# Design review: an antibody Fv against gp17

The target was the tail completion protein gp17 from an unclassified Sphingomonas. The site was a largely helical surface with adjoining loops.

Target sequence: MIEPKLYARLSTLCPNVYPNVAPANYKTPCAVYQCLETETFNTLDGYSNDSFVTFQISISSTVYREASNLARSIRNSLRDWQEDGVHAASWLNEVVAVDDTEDVTLHRIMLFFKFFTTD

Starting Fv: VH: QVQLVQSGAEVKKPGASVKVSCKVSGYDFDTYILHWVRQAPGKGLEWMGGFNYAISERIYAQKFQGRVTMTEDTSTDTAYMELSSLRSEDTAVYYCATRDLTSPALNALEPWGRGTLVTVSS VL: QSALTQPPSASGSPGQSVTISCTGTSSDVEGFNFISWYQQHPGKAPKLMIYEVSKRPSGVPDRFSGSKSGNTASLTVSGLQAEDEADYYCSSPAKGPQYRVFGTGTKVTVL

The predicted pose of the binder on its target:
Amino acid sequence: MIEPKLYARLSTLCPNVYPNVAPANYKTPCAVYQCLETETFNTLDGYSNDSFVTFQISISSTVYREASNLARSIRNSLRDWQEDGVHAASWLNEVVAVDDTEDVTLHRIMLFFKFFTTD
Amino acid sequence: QVQLVQSGAEVKKPGASVKVSCKVSGYDFDTYILHWVRQAPGKGLEWMGGFNYAISERIYAQKFQGRVTMTEDTSTDTAYMELSSLRSEDTAVYYCATRDLTSPALNALEPWGRGTLVTVSS
Amino acid sequence: QSALTQPPSASGSPGQSVTISCTGTSSDVEGFNFISWYQQHPGKAPKLMIYEVSKRPSGVPDRFSGSKSGNTASLTVSGLQAEDEADYYCSSPAKGPQYRVFGTGTKVTVL
Repeated sequence: MIEPKLYARLSTLCPNVYPNVAPANYKTPCAVYQCLETETFNTLDGYSNDSFVTFQISISSTVYREASNLARSIRNSLRDWQEDGVHAASWLNEVVAVDDTEDVTLHRIMLFFKFFTTD
Repeated sequence: QVQLVQSGAEVKKPGASVKVSCKVSGYDFDTYILHWVRQAPGKGLEWMGGFNYAISERIYAQKFQGRVTMTEDTSTDTAYMELSSLRSEDTAVYYCATRDLTSPALNALEPWGRGTLVTVSS
Repeated sequence: QSALTQPPSASGSPGQSVTISCTGTSSDVEGFNFISWYQQHPGKAPKLMIYEVSKRPSGVPDRFSGSKSGNTASLTVSGLQAEDEADYYCSSPAKGPQYRVFGTGTKVTVL
């Protein structure tokens, strides 16, 4: 199960880490991780416990340089990540956005990763 | 290559303050944490606090709250640790060490400064 | 703060193996994936020997190995040599990027 491992790794880099969606009183800088897709496959013996999982990791801060620094550290931590149950990681894409719909500007950097995992 | 250069040894009287410096070179960006760790003679390593340059946040160990101040001078890439109200128990070697947040070795403290001996004697 | 408990000493003869434990509380379980080990000779700064439980930085001989089980991490020094006589500390980032916890330390003596 990759999500607890991803949470633990992100928590060594960012002080505020949230699954799926940030809570109402979230703190910045933060990282929100969300599983977008799980691709399973079968072997001749039925299901394997292996899958490809795609995650979005959204880094948000009111200070662009903080978001940029965290995105670099997170990307560098994940791109070569291997441990029990996490066999490979591929950095797919990075998207930068700005949210101006509130009283404060929020800078976002969204990282997209695909992991080869065994549950 | 990252290098940490610490200030020289100091002798202080009880009740005084000491300010130890750590010059950090070799990081391209401020994506590291600088930790201060001390070691009394014959004793283990004791974490004092950390300054996270990536997000400009610092945390002090509870034992040192109210006595320790960690500051920086970005024009000289120098960090400072100031410890006030010194006691004989504060006699120790004071190390700075960095954790590179962009490194695959996430939880490694490397490099370490050579240490600064602070002696508190009456 | 949390402490990481190590035995105060360990010893072995040249060529033998020595294993040092590092035990945290149950609240440290996820942090144990990020345990690092440091060797310190007298008068010197600590040197990184193992990171992320079992990984060796470049230049550290493969006779140094690490493992974990639950909230206990272990450093094993095989093929013990005289220069391995030193103090050894485990360390964990605890509950956030700015935090650091050190073990109580283990003095290794080569007999």

All structures and binding outcomes here came from computation, not experiment. Numbering is sequential along each chain. Binder residues are labelled heavy or light, and all others belong to the target.

In the starting model, heavy Asp30 formed a salt bridge with target Arg65, and light Glu52 formed one with target Arg9. Heavy Ile55 lay against target Pro15, Pro29, Glu66 and Leu70, while light Phe34 covered target Ala8, Arg9 and Thr12.

## The CDR3 loops and the interface rim

By the model's reckoning, heavy L106R + light G96R + light P97R bound far more weakly than the starting design. Heavy Leu106 had rested on target Leu13 and Ser77, light Gly96 had grazed Ser11, and light Pro97 had fitted along Thr12 to Pro15. The candidate could not be placed reliably. Three long, charged side chains probably suited this uncharged patch poorly, though none was tested alone.

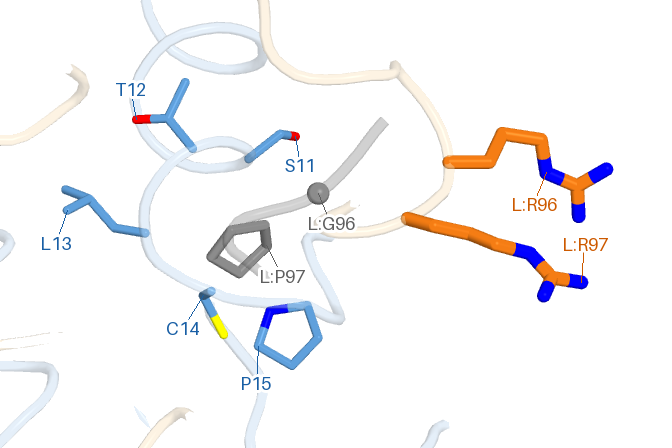
Light P97R and G96R are overlaid on the earlier pose near target Ser11 to Pro15, with old side chains gray, new ones orange and target residues blue. Throughout, dashed lines are the polar contacts of just the one model drawn; a bond that most other predictions lack is treated as absent in the text.

With heavy S56R swapped in, the Fv ended up a much weaker predicted binder. Heavy Ser56 had made no stable target contact, and the candidate had no dependable pose, so contacts did not explain the loss.

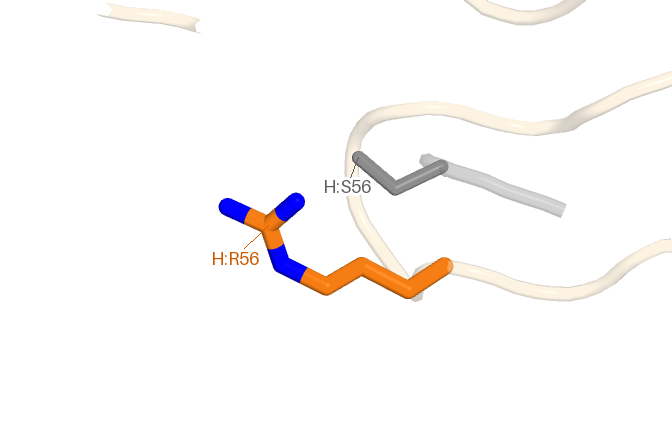
Heavy S56R is shown, with no target residue close enough to draw.

Following light E30P, modelled binding was far weaker. Light Glu30 had only brushed target Pro4 and Ala8, too little contact to explain why the proline candidate lacked a convincing pose.

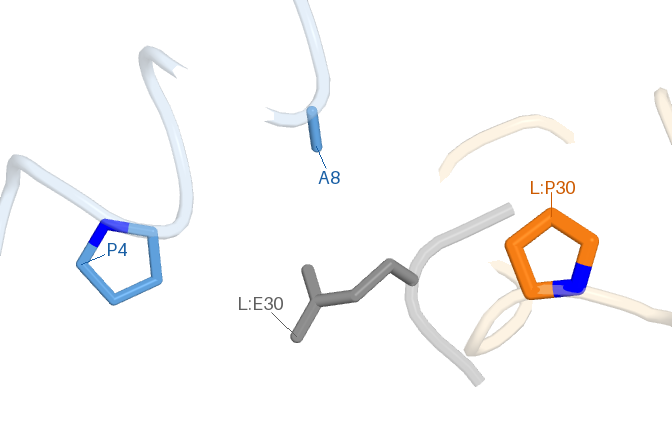
Light E30P is overlaid on the earlier pose beside target Pro4 and Ala8.

The model rated heavy T102S + light P97Y a far weaker binder. Heavy Thr102 had skimmed target Arg72 and Asn76, and light Pro97 had lain along Thr12 to Pro15. Without a reliable new pose, the effects of losing a methyl group and adding an aromatic ring could not be separated. The starting Fv remained the working design.

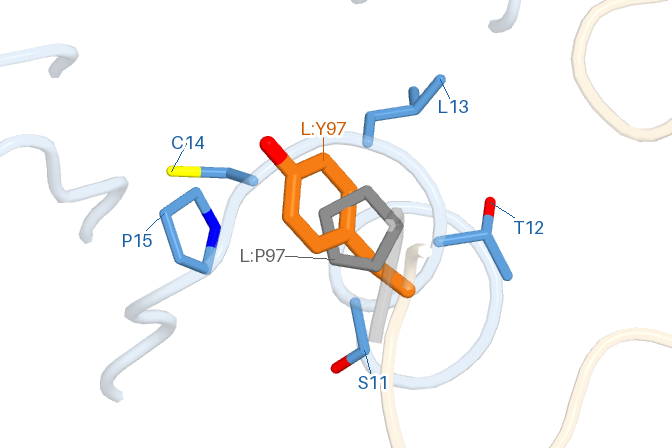
Light P97Y is shown with target Ser11 to Pro15.

## CDR-H1, CDR-H2 and the light-chain loops

Swapping in heavy F29D + heavy I55V gave a stronger predicted binder, which became the working design. Heavy Phe29 had hardly reached target Arg65, whereas the aspartate formed a salt bridge with Arg72. The smaller heavy Val55 lost target Pro15 but kept Pro29, Glu66 and Leu70. Elsewhere, heavy Ala54 settled against target Asn69, and heavy Leu101 gained a backbone hydrogen bond with Ser73. The new charge pair was a plausible contributor, but neither mutation was isolated.

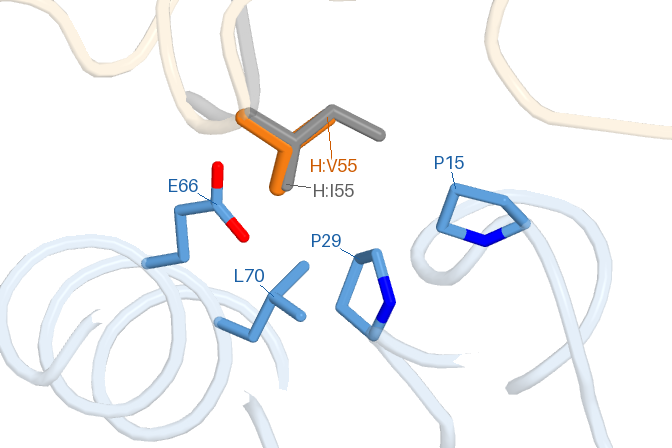
Heavy I55V is shown with target Pro15, Pro29, Glu66 and Leu70.

After heavy V55I + heavy E57Y + light P97Y, the Fv was predicted to bind more strongly, and all three mutations were carried forward. The restored heavy Ile55 regained target Pro15 while easing off Glu66. Heavy Tyr57 also packed against Pro15, which the glutamate had merely grazed. Light Tyr97 lay on target Ala8, Ser11 and Thr12, in place of the proline's Thr12 to Pro15 footprint.

Light Gln98 took up contact with target Pro15 and hydrogen-bonded to the Ser11 backbone. Heavy Arg99 added a hydrogen bond to target Thr12, while heavy Leu101 lost its bond with Ser73. The rings may have covered this uncharged surface more fully. Light P97Y had also appeared in a much weaker candidate, so its own contribution remained uncertain.

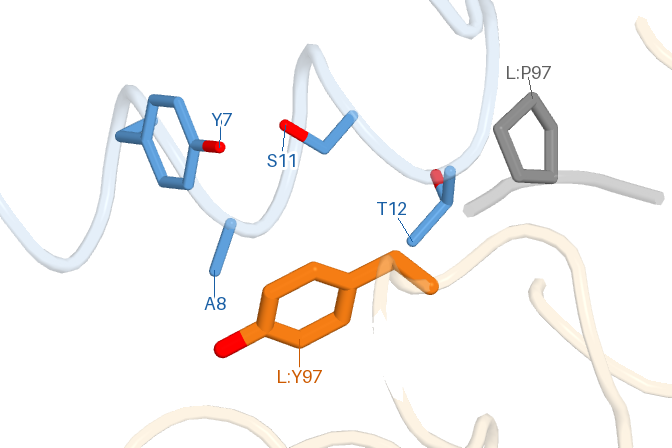
Light P97Y is shown with target Tyr7, Ala8, Ser11 and Thr12, with the old binder overlaid on the new pose.

By the model's estimate, heavy S56A + light E30P bound about as well as the working design, and it was not kept. Heavy residue 56 skimmed target Glu66 as either serine or alanine. Light Glu30 had by now packed against target Pro4 and Lys5 and formed a salt bridge with Lys5, but it also sat near the like-charged Glu83. Proline removed attraction and repulsion together, perhaps cancelling the effects. Why it had been so costly in the starting Fv remained unexplained.

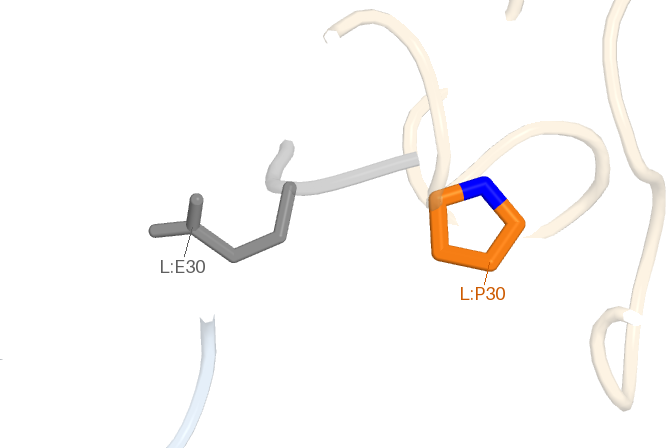
Light E30P is shown with the old binder overlaid on the new pose and no target residue close enough to draw.

With heavy I55V + heavy S56H + light Y97D in place, computed binding ended up far weaker. Heavy Val55 retained the isoleucine's partners, and heavy His56, like the serine, only brushed target Glu66. Light Asp97, however, gave up the tyrosine's packing and barely reached target Ser11, while light Gln98 lost its hold on Ser11 and Pro15. Heavy Leu101 regained its bond with target Ser73. The losses suggested that a short, charged side chain was a poor substitute for the ring, though it was not tested alone.

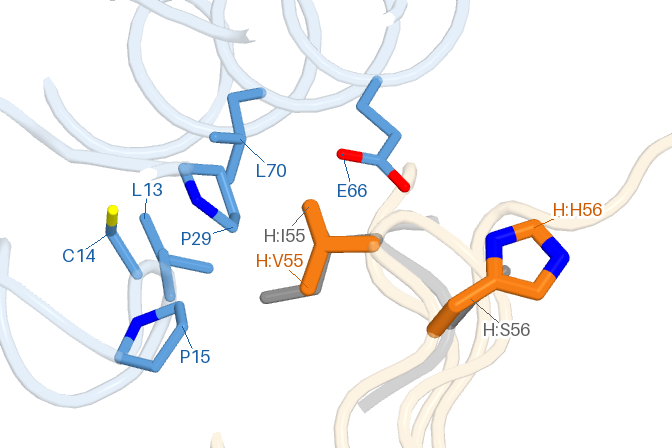
Heavy I55V and S56H are shown with target Leu13 to Pro15, Pro29, Glu66 and Leu70.

## The target helix from Arg65 to Ser77

Following heavy D30S, the Fv was expected to bind about as strongly as before, and the aspartate stayed. Serine lost the salt bridge with target Arg65 and the hydrogen bond to Asn69, and heavy Ala54 stopped packing against Asn69. Heavy Leu101 may have compensated by settling on target Ser73 and making a backbone hydrogen bond with Asn76.

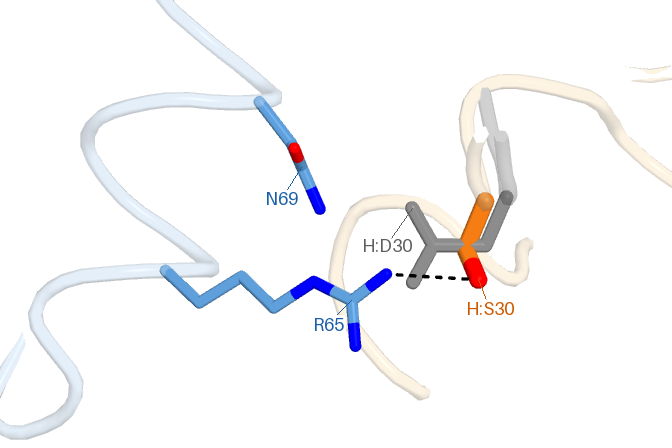
Heavy D30S is shown with target Arg65 and Asn69.

The model judged heavy T102V a stronger binder, and it became the working design. Where threonine had only skimmed the helix, valine packed against target Arg72 and Ser73 and made a backbone hydrogen bond with Asn76. Heavy Ala105 also closed onto target Asn76 and Ser77. Replacing a hydroxyl with a methyl preserves size while lowering the cost of shedding water, which probably let the loop sit closer.

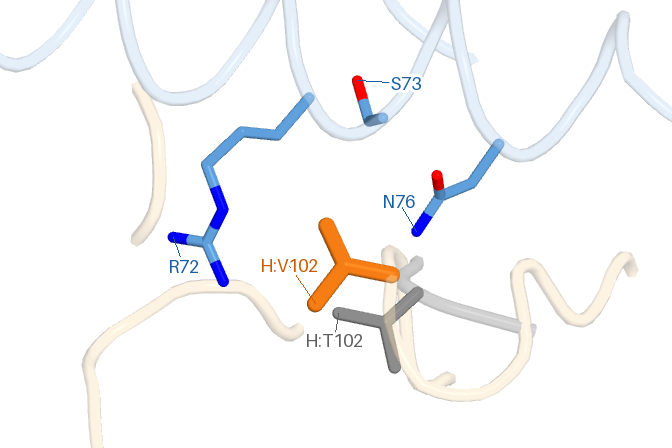
Heavy T102V is shown with target Arg72, Ser73 and Asn76.

## Both chains around target Ala8 to Pro15

Swapping in heavy V102T + light E30G + light Y97V left a much weaker predicted binder. The mutations removed the valine on target Arg72 and Ser73, the charge paired with Lys5, and the ring over Ala8, Ser11 and Thr12. No trustworthy pose emerged, and any of the three could have contributed.

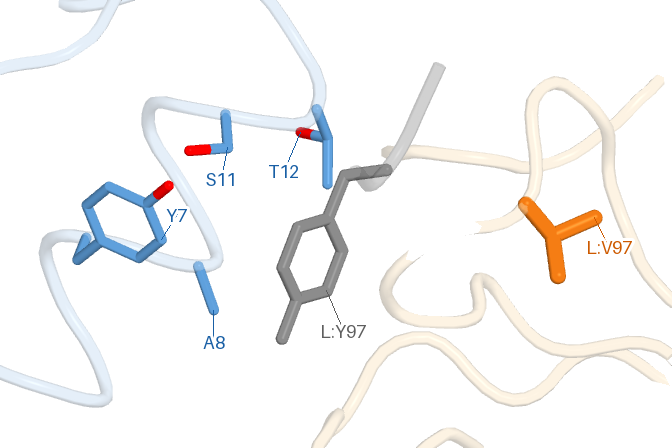
Light Y97V is overlaid on the earlier pose beside target Tyr7, Ala8, Ser11 and Thr12.

After heavy Y57F + heavy R99K + light F34A, predicted binding fell sharply. Heavy Tyr57 had rested on target Pro15, heavy Arg99 had hydrogen-bonded to both the side chain and backbone of Thr12, and light Phe34 had covered Ala8, Arg9 and Thr12. Lysine may have failed to reproduce those bonds, and alanine offered little packing surface, but there was no reliable pose to confirm either idea.

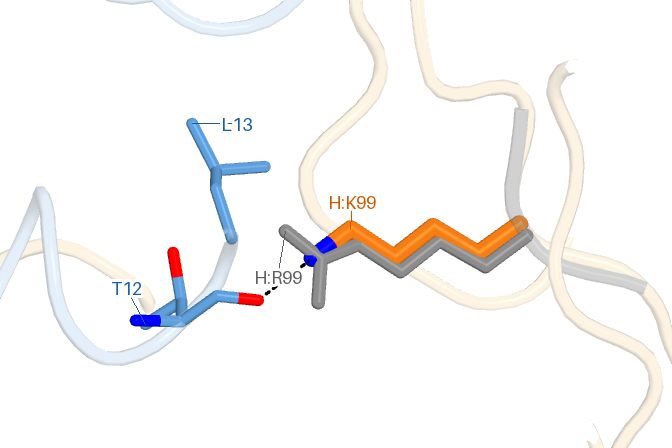
Heavy R99K is shown with target Thr12 and Leu13.

As modelled, heavy A54K + heavy Y57M was a far weaker binder than the working design. Heavy Ala54 had sat against target Asn69 with a backbone hydrogen bond, and heavy Tyr57 against Pro15. The candidate's placement was uncertain. Lysine may have crowded the helix near the positive Arg65 and Arg72, or methionine may have replaced the ring poorly.

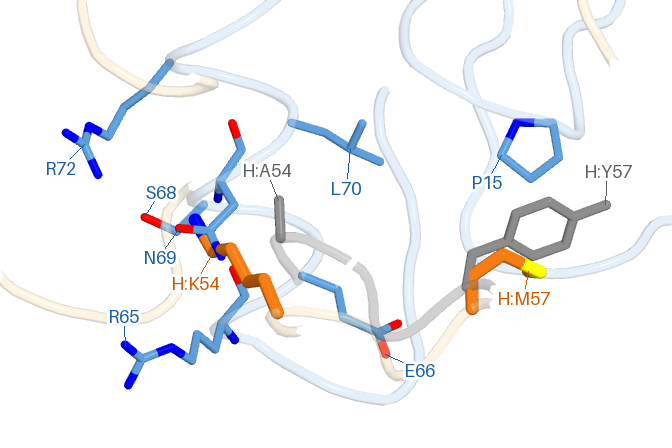
Heavy Y57M and A54K are overlaid on the earlier pose near target residues including Pro15, Arg65, Asn69 and Arg72.

With heavy N52M swapped in, the Fv ended up much weaker in predicted binding. Heavy Asn52 had only grazed target Leu13, and methionine yielded no credible pose. The contacts left this unexplained, although the asparagine might have supported the loop's shape.

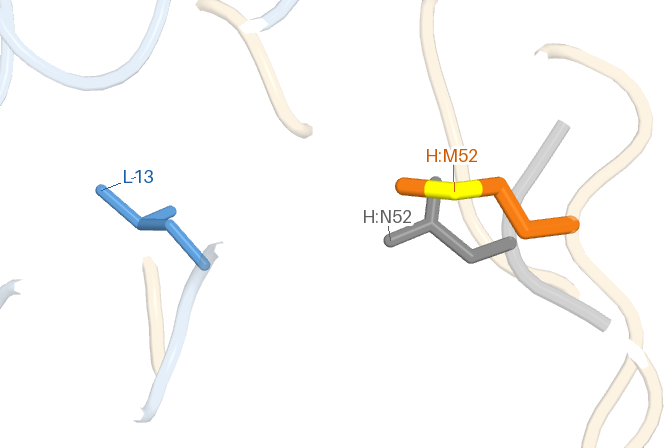
Heavy N52M is overlaid on the earlier pose beside target Leu13.

Following light E52D + light Y97P, the Fv was computed to bind far more weakly. The salt bridge with target Arg9 vanished, presumably because aspartate was too short. Light Pro97 returned to target Thr12 to Pro15, giving up the tyrosine's contacts with Ala8 and Ser11. Heavy Ala105 also lost its packing against target Asn76 and Ser77, as did heavy Asn107 against Thr12. Neither mutation could be singled out.

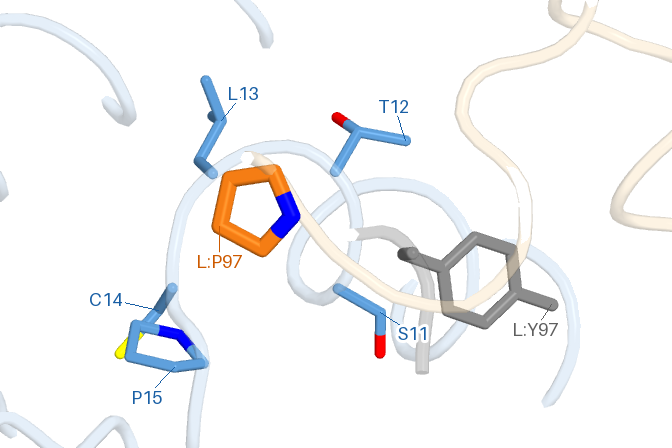
Light Y97P is shown with target Ser11 to Pro15, with the old binder overlaid on the new pose.

## The whole interface

The best design carried heavy F29D + heavy E57Y + heavy T102V + light P97Y. It was predicted to bind far better than the start, with a confidently modelled interface.

Final Fv: VH: QVQLVQSGAEVKKPGASVKVSCKVSGYDDDTYILHWVRQAPGKGLEWMGGFNYAISYRIYAQKFQGRVTMTEDTSTDTAYMELSSLRSEDTAVYYCATRDLVSPALNALEPWGRGTLVTVSS VL: QSALTQPPSASGSPGQSVTISCTGTSSDVEGFNFISWYQQHPGKAPKLMIYEVSKRPSGVPDRFSGSKSGNTASLTVSGLQAEDEADYYCSSPAKGYQYRVFGTGTKVTVL

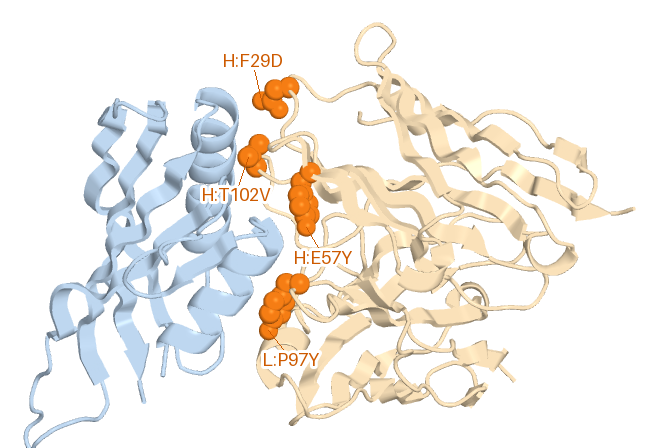
The final complex shows the target in pale blue, the binder in pale orange and side chains differing from the start as orange spheres.

Along the target's Arg65 to Ser77 helix, the predictions favored a compact nonpolar valine at heavy 102, the only gain isolated to one mutation. The favored design also paired heavy Asp29 with target Arg72 and kept the small heavy Ala54 against Asn69. Around target Pro15, it used an aliphatic side chain at heavy 55 and tyrosine at heavy 57. Over target Ala8 to Thr12, it placed rings at light 34 and 97, a hydrogen-bonding arginine at heavy 99, and a glutamate at light 52 long enough to reach Arg9.

The predictions tolerated serine at heavy 30 but disfavored arginine at heavy 56 and methionine at heavy 52, so sparse contact did not make a position safe to mutate. Proline at light 30 was risky and depended on context. Combinations that put charge at light 97 or removed the aromatic rings were consistently disfavored.